# Antibody variants against a BLUF domain protein

Target, a BLUF domain protein from Methylophaga: MYSITYVSKATEDYSQAQLLALLEVCHRNNLRDKLTGQLLYKDREFMQVLEGDEMVLKRVFEKICRDKRHKNILILDEGFIQQREFDDWSMGFNNLDEELQHHIPGYSDILNYPLTGHEFQAQPSLAQKLLLSFKSPPPV

Starting Fv, with heavy (HC) and light (LC) chains each numbered sequentially: VH: EVKLVESGGDLVKPGGSLKLSCAASGFTFSSFRMSWVRQTPDKRLEWVATIFARSGSTYYPDSVKGRFTISRDNAKNTLYLQIDSLKSEDTAIYFCARLLYYGDSAYWGQGTSVTVSS VL: DIVMTQSPATLSVTPGDRVSLSCRASQTIDTQLHWYQQKSHESPRLLIKFADTLISGIPSRFSGSGSGSDFTLSINSVEPEDVGVYYCQNSRGHPYTFGGGTKLEIK

Here is the predicted structure of the unmutated complex.
Amino acid sequence: MYSITYVSKATEDYSQAQLLALLEVCHRNNLRDKLTGQLLYKDREFMQVLEGDEMVLKRVFEKICRDKRHKNILILDEGFIQQREFDDWSMGFNNLDEELQHHIPGYSDILNYPLTGHEFQAQPSLAQKLLLSFKSPPPV
Amino acid sequence: EVKLVESGGDLVKPGGSLKLSCAASGFTFSSFRMSWVRQTPDKRLEWVATIFARSGSTYYPDSVKGRFTISRDNAKNTLYLQIDSLKSEDTAIYFCARLLYYGDSAYWGQGTSVTVSS
Amino acid sequence: DIVMTQSPATLSVTPGDRVSLSCRASQTIDTQLHWYQQKSHESPRLLIKFADTLISGIPSRFSGSGSGSDFTLSINSVEPEDVGVYYCQNSRGHPYTFGGGTKLEIK
């Protein structure tokens, strides 16, 4: 099992409709490719943890690197892991209408709550800790 | 405040070995990838090793692969570089670095000097 | 390996001059280019990340530009404390590579 964790800068301030379109495409493609993890979008920034087969994940990451919707990709962690830490792939972003949240496969409401660690578990994994750092970046 | 302090640099003969240490403080060491970068006497900078936090995967340039080993002890907040089969071209100041991270700058120690001389 | 080529090797200027330092990558690195300053007897200090983003606490007289393979660091009014060596660094995957440096000195 292989994993890549990265952050990047969005090339524009994406609307809710654009984020929903991205979610739909990514959810379908990642299900087909057997990739699990989580993508977060906040304040024109992306962070993602991806898990899956090494060759498949590296091929998909090459496409991610060429994607014009973001730039300044920074790999925070990469390499082999013992097992998947996410059951499926999901995407989190703020300000989705509450009635839609229950109807959108792959949507995560993780960014709608304060940083407590309870969103994942009482003892989050290192991947979950990296995702939580996205909600509250370290002081400059 | 982020602080990185290297130690273990010395004068060694070609073919010898040395282990460098870097004491880290002011951040959650176990959550960050860490690197070693060296500066040769001609002032050129060369990245020589990286270790990731979650995977523990290590990366090296071809110039040192097979001779250098980066490791970490998260309980001691310490980064290591084992340098074996030393060559005269390994003469440099060795910096411990937390290179560019999300939403932050890059941080370098003051360096430790390694001299390889017959 | 991606080779980073800096020019000029040495730049001698008068305080107040506007200067430009060049960095060229042997292949495209998009915006994966960072600029460091190293003063005498000090560690390198990051000035600019991702070609054009100024690091907090760095004076606004510094700026960066470029993408792909050609990059420029500009100082719009050189001050005496700007003396040192300037390095560009590629971060497009491993290995990370540095340019050979540009030495900035005051006449």

All structures and outcomes here are computed, and none rests on a binding measurement.

## HC R54H

What happens when histidine replaces this CDR-H2 arginine?

Prediction: Binding is essentially unchanged. Salt bridges to target E51 and E85 and a hydrogen bond to target S3 disappear, while the backbone bond to target D77 survives. New packing on target L130 and contacts from HC Y59 may compensate.

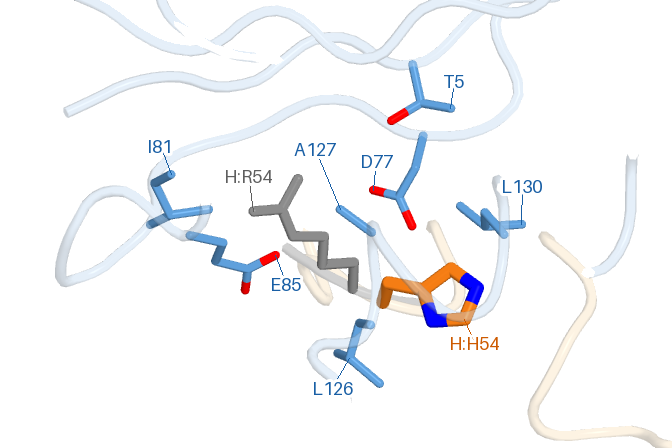
HC R54H near target D77, E85 and L130, with the old side chain gray, the new one orange and target residues blue. Only one of the repeated predictions is pictured each time, with dashes for its possible hydrogen bonds; some don't hold up in repeat predictions, and the text doesn't count them.

## HC L100M

How does methionine compare with leucine in CDR-H3?

Prediction: The variant binds about as well as the starting design. Both hydrophobic side chains only graze target L74, so the position probably contributes little.

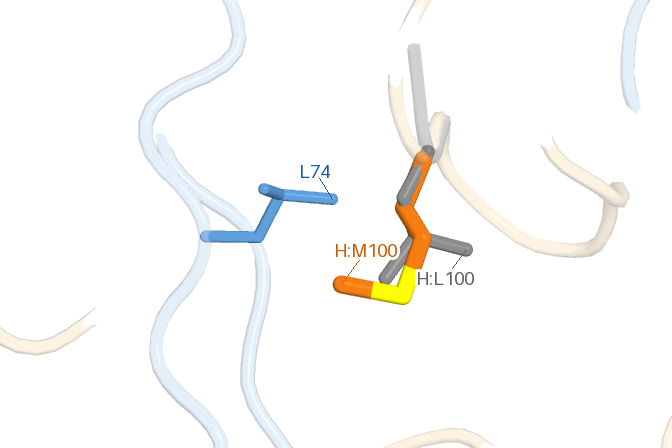
HC L100M beside target L74.

## LC F50T

What follows from trading this CDR-L2 ring for threonine?

Prediction: Binding is far weaker. The phenylalanine rests against target N72, a contact the short threonine may be unable to supply. The variant has no reliable modelled pose, so that explanation is tentative.

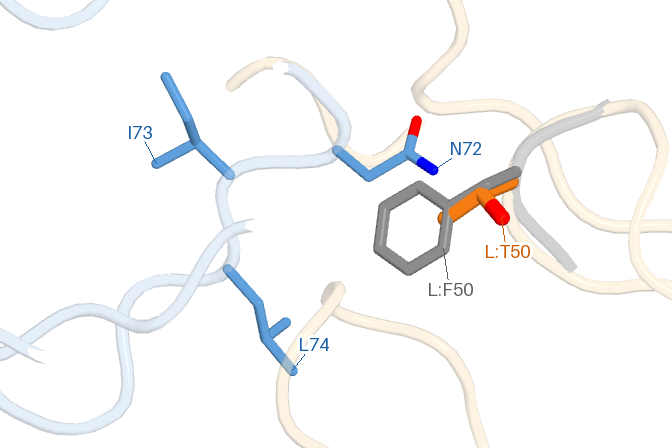
LC F50T, overlaid on the earlier design's pose, near target N72, I73 and L74.

## HC A53E

What does glutamate do at this CDR-H2 position?

Prediction: The variant binds worse. The alanine's backbone hydrogen-bonds to target D77, and a larger, acidic side chain could crowd or repel that aspartate. The variant's pose is too uncertain to confirm either cause.

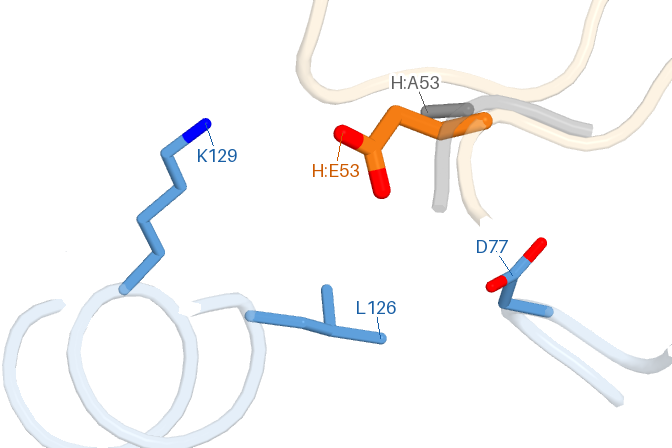
HC A53E near target D77, L126 and K129.

## HC R33N

How does asparagine fare in place of this CDR-H1 arginine?

Prediction: Binding stays about level. A hydrogen bond to the backbone of target I75 gives way to one with the backbone of L76, suggesting that the charge is dispensable. HC A53 and R54 lose some polar contacts without evident cost, and the starting design remains the current lead.

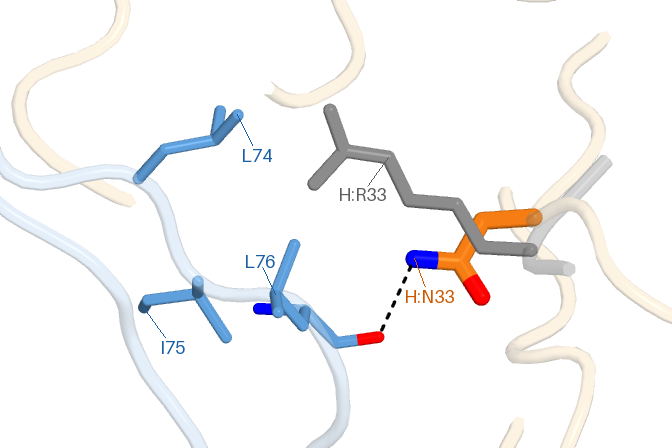
HC R33N beside target I75 and L76.

## HC S31D

What is the effect of aspartate here in CDR-H1?

Prediction: The variant binds more tightly and becomes the current lead. Serine only skims target L126 and L130, whereas aspartate packs against L126 and forms a salt bridge with target K129. Pairing with that helix lysine plausibly outweighs the hydrogen bonds lost by HC S55 and Y102.

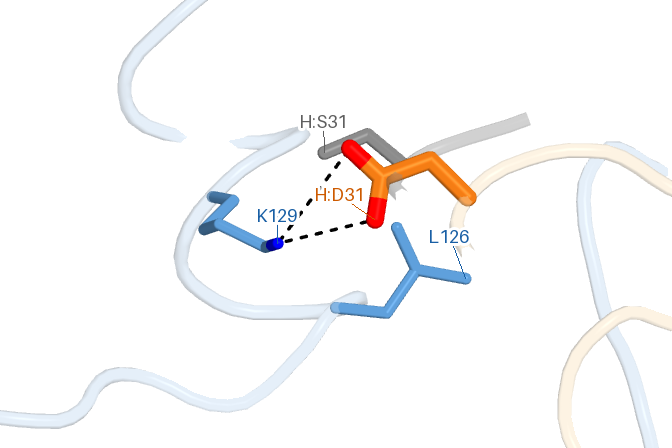
HC S31D beside target L126 and K129.

## HC S57T

What does an added methyl group do at this CDR-H2 serine?

Prediction: Binding is improved, and the replacement joins HC S31D in the current lead. The serine has only glancing contact with target E78 and G79 at this stage. Threonine packs on E78 and hydrogen-bonds to its backbone, while HC S55 gains a bond to the backbone of target F80. The branched side chain may seat the loop better along this strand.

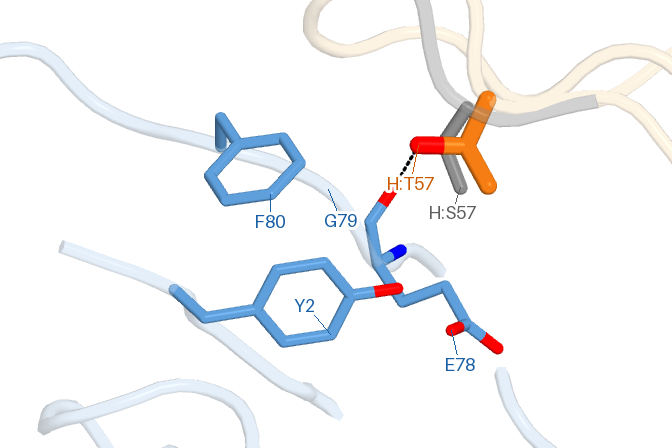
HC S57T near target E78, G79 and F80.

## HC S55T

How does the same replacement fare nearby in CDR-H2?

Prediction: There is no clear change in binding. Serine packs on target F80 and bonds to its backbone. Threonine instead bonds to the backbone of target E78 and packs on E78 and G79. HC T57 loses its own packing on E78, so contacts seem merely redistributed.

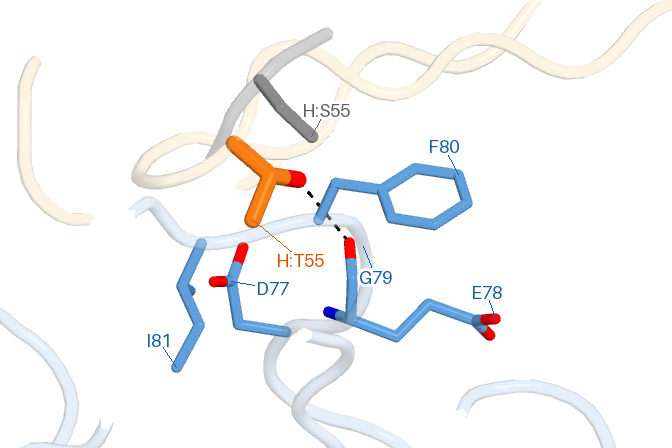
HC S55T along target E78, G79 and F80.

## HC F52H

What happens with a smaller, polar ring in CDR-H2?

Prediction: Binding matches the current lead. Phenylalanine lies along target I75 to E78, while histidine covers only D77 and E78. Its new hydrogen bond to the E78 backbone may offset the lost packing, although HC T57 loses its contacts there.

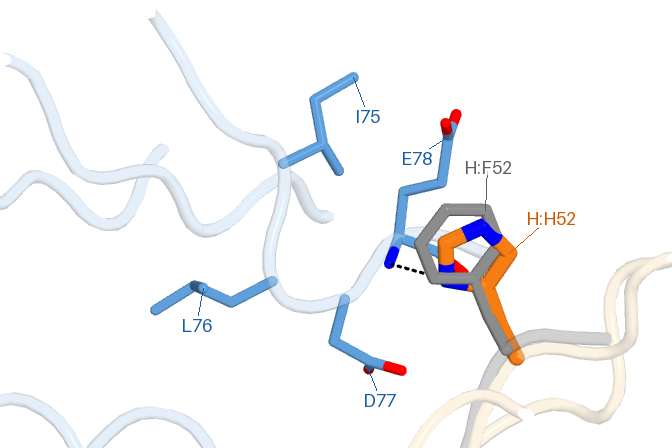
HC F52H along target I75, L76, D77 and E78.

## LC S56N

What does asparagine do at this CDR-L2 position?

Prediction: The replacement is about neutral. Serine only brushes the target's terminal V140 and asparagine makes no lasting contact, as suits a peripheral position.

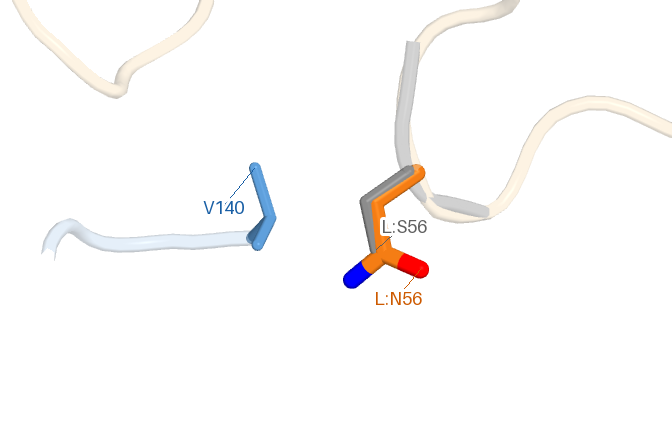
LC S56N near target V140.

## HC G103R

What follows when a CDR-H3 glycine becomes arginine?

Prediction: The replacement is favorable and is carried into the current lead. Glycine scarcely reaches target P139. Arginine hydrogen-bonds to the backbones of target S133 and S136 and packs against P138 and P139. Its reach and hydrogen-bond donors seem to suit the target's C-terminal stretch, despite the like charge of nearby target K42.

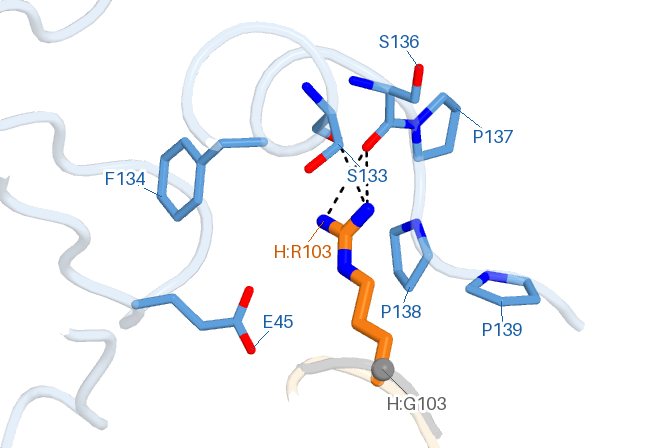
HC G103R near target S133, S136, P138 and P139.

## HC R54K

How does lysine compare with arginine in CDR-H2?

Prediction: The two bind about equally well. Lysine keeps the salt bridge and backbone bond to target D77 but gives up the bridge to target E85 and the hydrogen bond to target S3. Broader packing, including on target E78 and G79, may make up the difference. As with histidine, arginine's particular contacts appear replaceable.

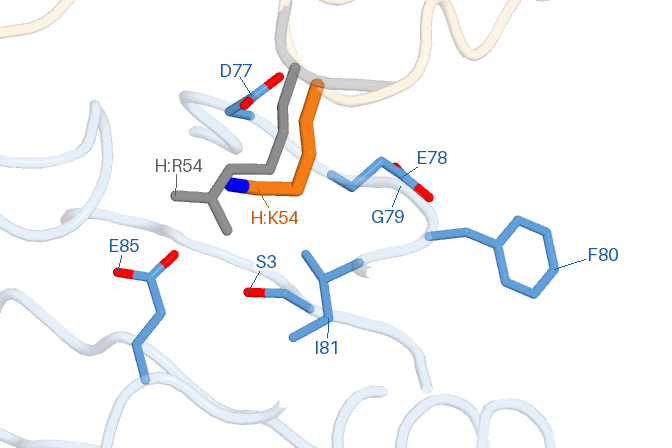
HC R54K near target S3, D77, I81 and E85.

## HC R33Y

What does an aromatic side chain do here in CDR-H1?

Prediction: Binding is unchanged. In the current lead, arginine makes only faint contact with target L74, I75 and L76, and tyrosine does the same. Together with the asparagine result, this suggests a tolerant position.

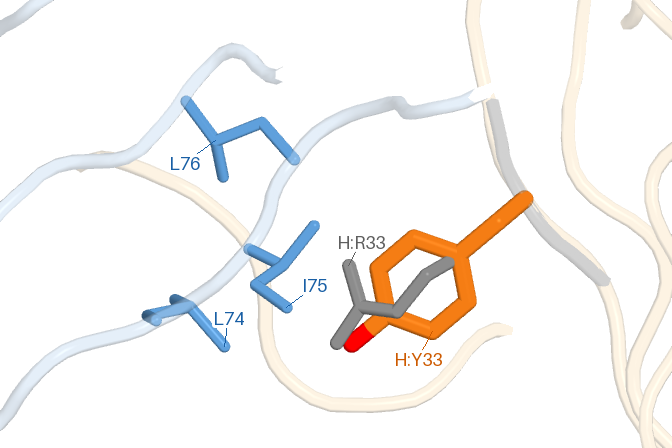
HC R33Y near target L74, I75 and L76.

## LC F50T in the current lead

How does this CDR-L2 replacement fare alongside HC D31, T57 and R103?

Prediction: Binding is again greatly reduced. The ring's packing on target N72 is lost, and threonine finds no stable contact. LC T31 and Q32 pick up contacts with N72, but these apparently cannot substitute for the broad aromatic face.

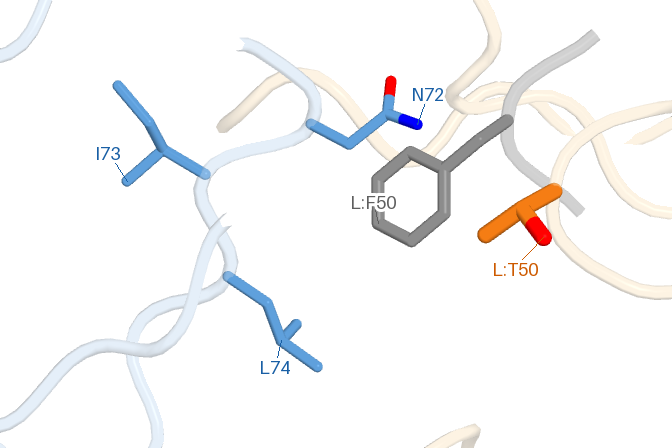
LC F50T beside target N72, I73 and L74.

## HC D31I

What happens when isoleucine replaces the CDR-H1 aspartate?

Prediction: The variant binds more weakly. Isoleucine still packs on target L126 but cannot form the salt bridge with target K129. Since serine also does worse than aspartate, the negative charge is the likely advantage.

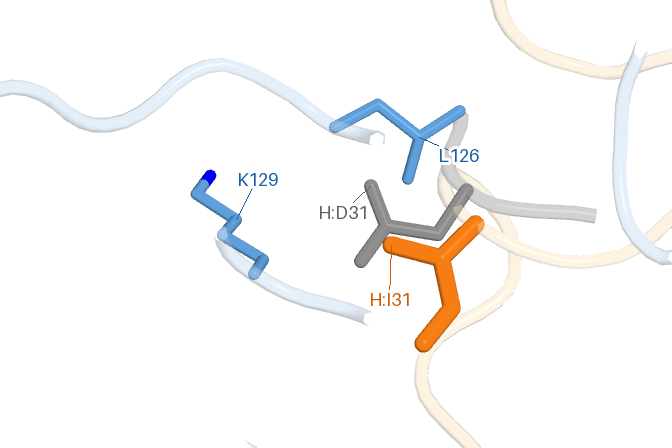
HC D31I beside target L126 and K129.

## HC Y102L

How does leucine fare in place of this CDR-H3 tyrosine?

Prediction: The variant binds much worse. Tyrosine spans target V7, M47 and L76, whereas leucine reaches only V7. Neighboring HC R103 also loses its bond to the backbone of target S133. This hydrophobic patch on the target's strands seems to need the larger ring.

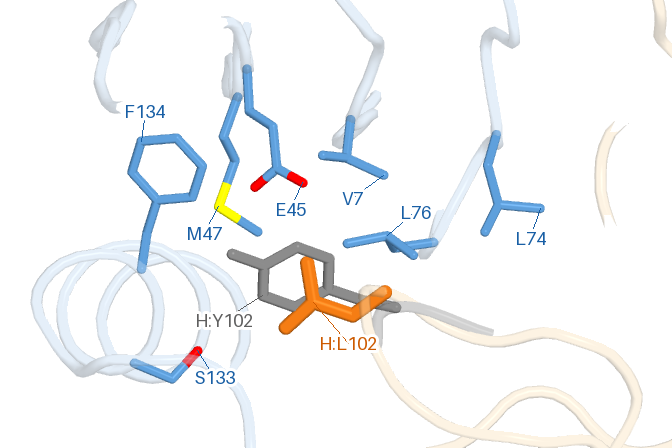
HC Y102L near target V7, M47 and L76.

## The final design

The best design overall carries HC S31D, S57T and G103R. It has a confidently modelled interface and is predicted to bind far more tightly than the starting design.

Final sequence: VH: EVKLVESGGDLVKPGGSLKLSCAASGFTFSDFRMSWVRQTPDKRLEWVATIFARSGTTYYPDSVKGRFTISRDNAKNTLYLQIDSLKSEDTAIYFCARLLYYRDSAYWGQGTSVTVSS VL: DIVMTQSPATLSVTPGDRVSLSCRASQTIDTQLHWYQQKSHESPRLLIKFADTLISGIPSRFSGSGSGSDFTLSINSVEPEDVGVYYCQNSRGHPYTFGGGTKLEIK

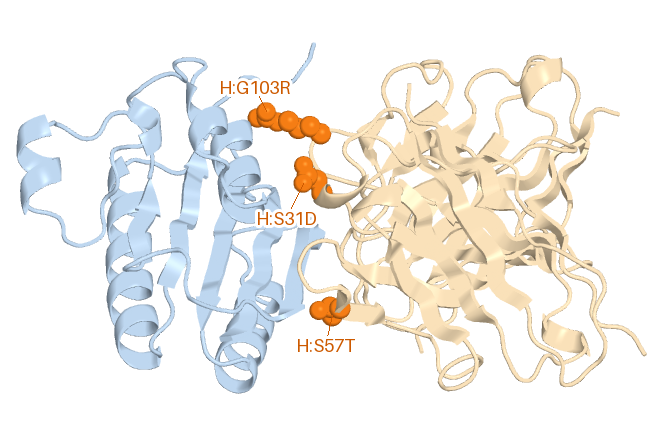
The final complex, with the target pale blue, the binder pale orange and the side chains that differ from the start as orange spheres.

## What this target wants

The predictions favor aromatic rings at HC 102, over target V7, M47 and L76, and at LC 50, against target N72. They also favor an acid at HC 31 to pair with target K129, threonine at HC 57 against target E78, and arginine at HC 103 to reach the backbone of target S133 and S136.

CDR-H2 lines the target strand around D77 and E78, yet HC 52, 54 and 55 accept the related side chains tried. HC 33, HC 100 and LC 56 make little contact and also appear tolerant. The predictions argue against shrinking the rings at HC 102 or LC 50, removing the charge at HC 31, or placing glutamate at HC 53 beside target D77.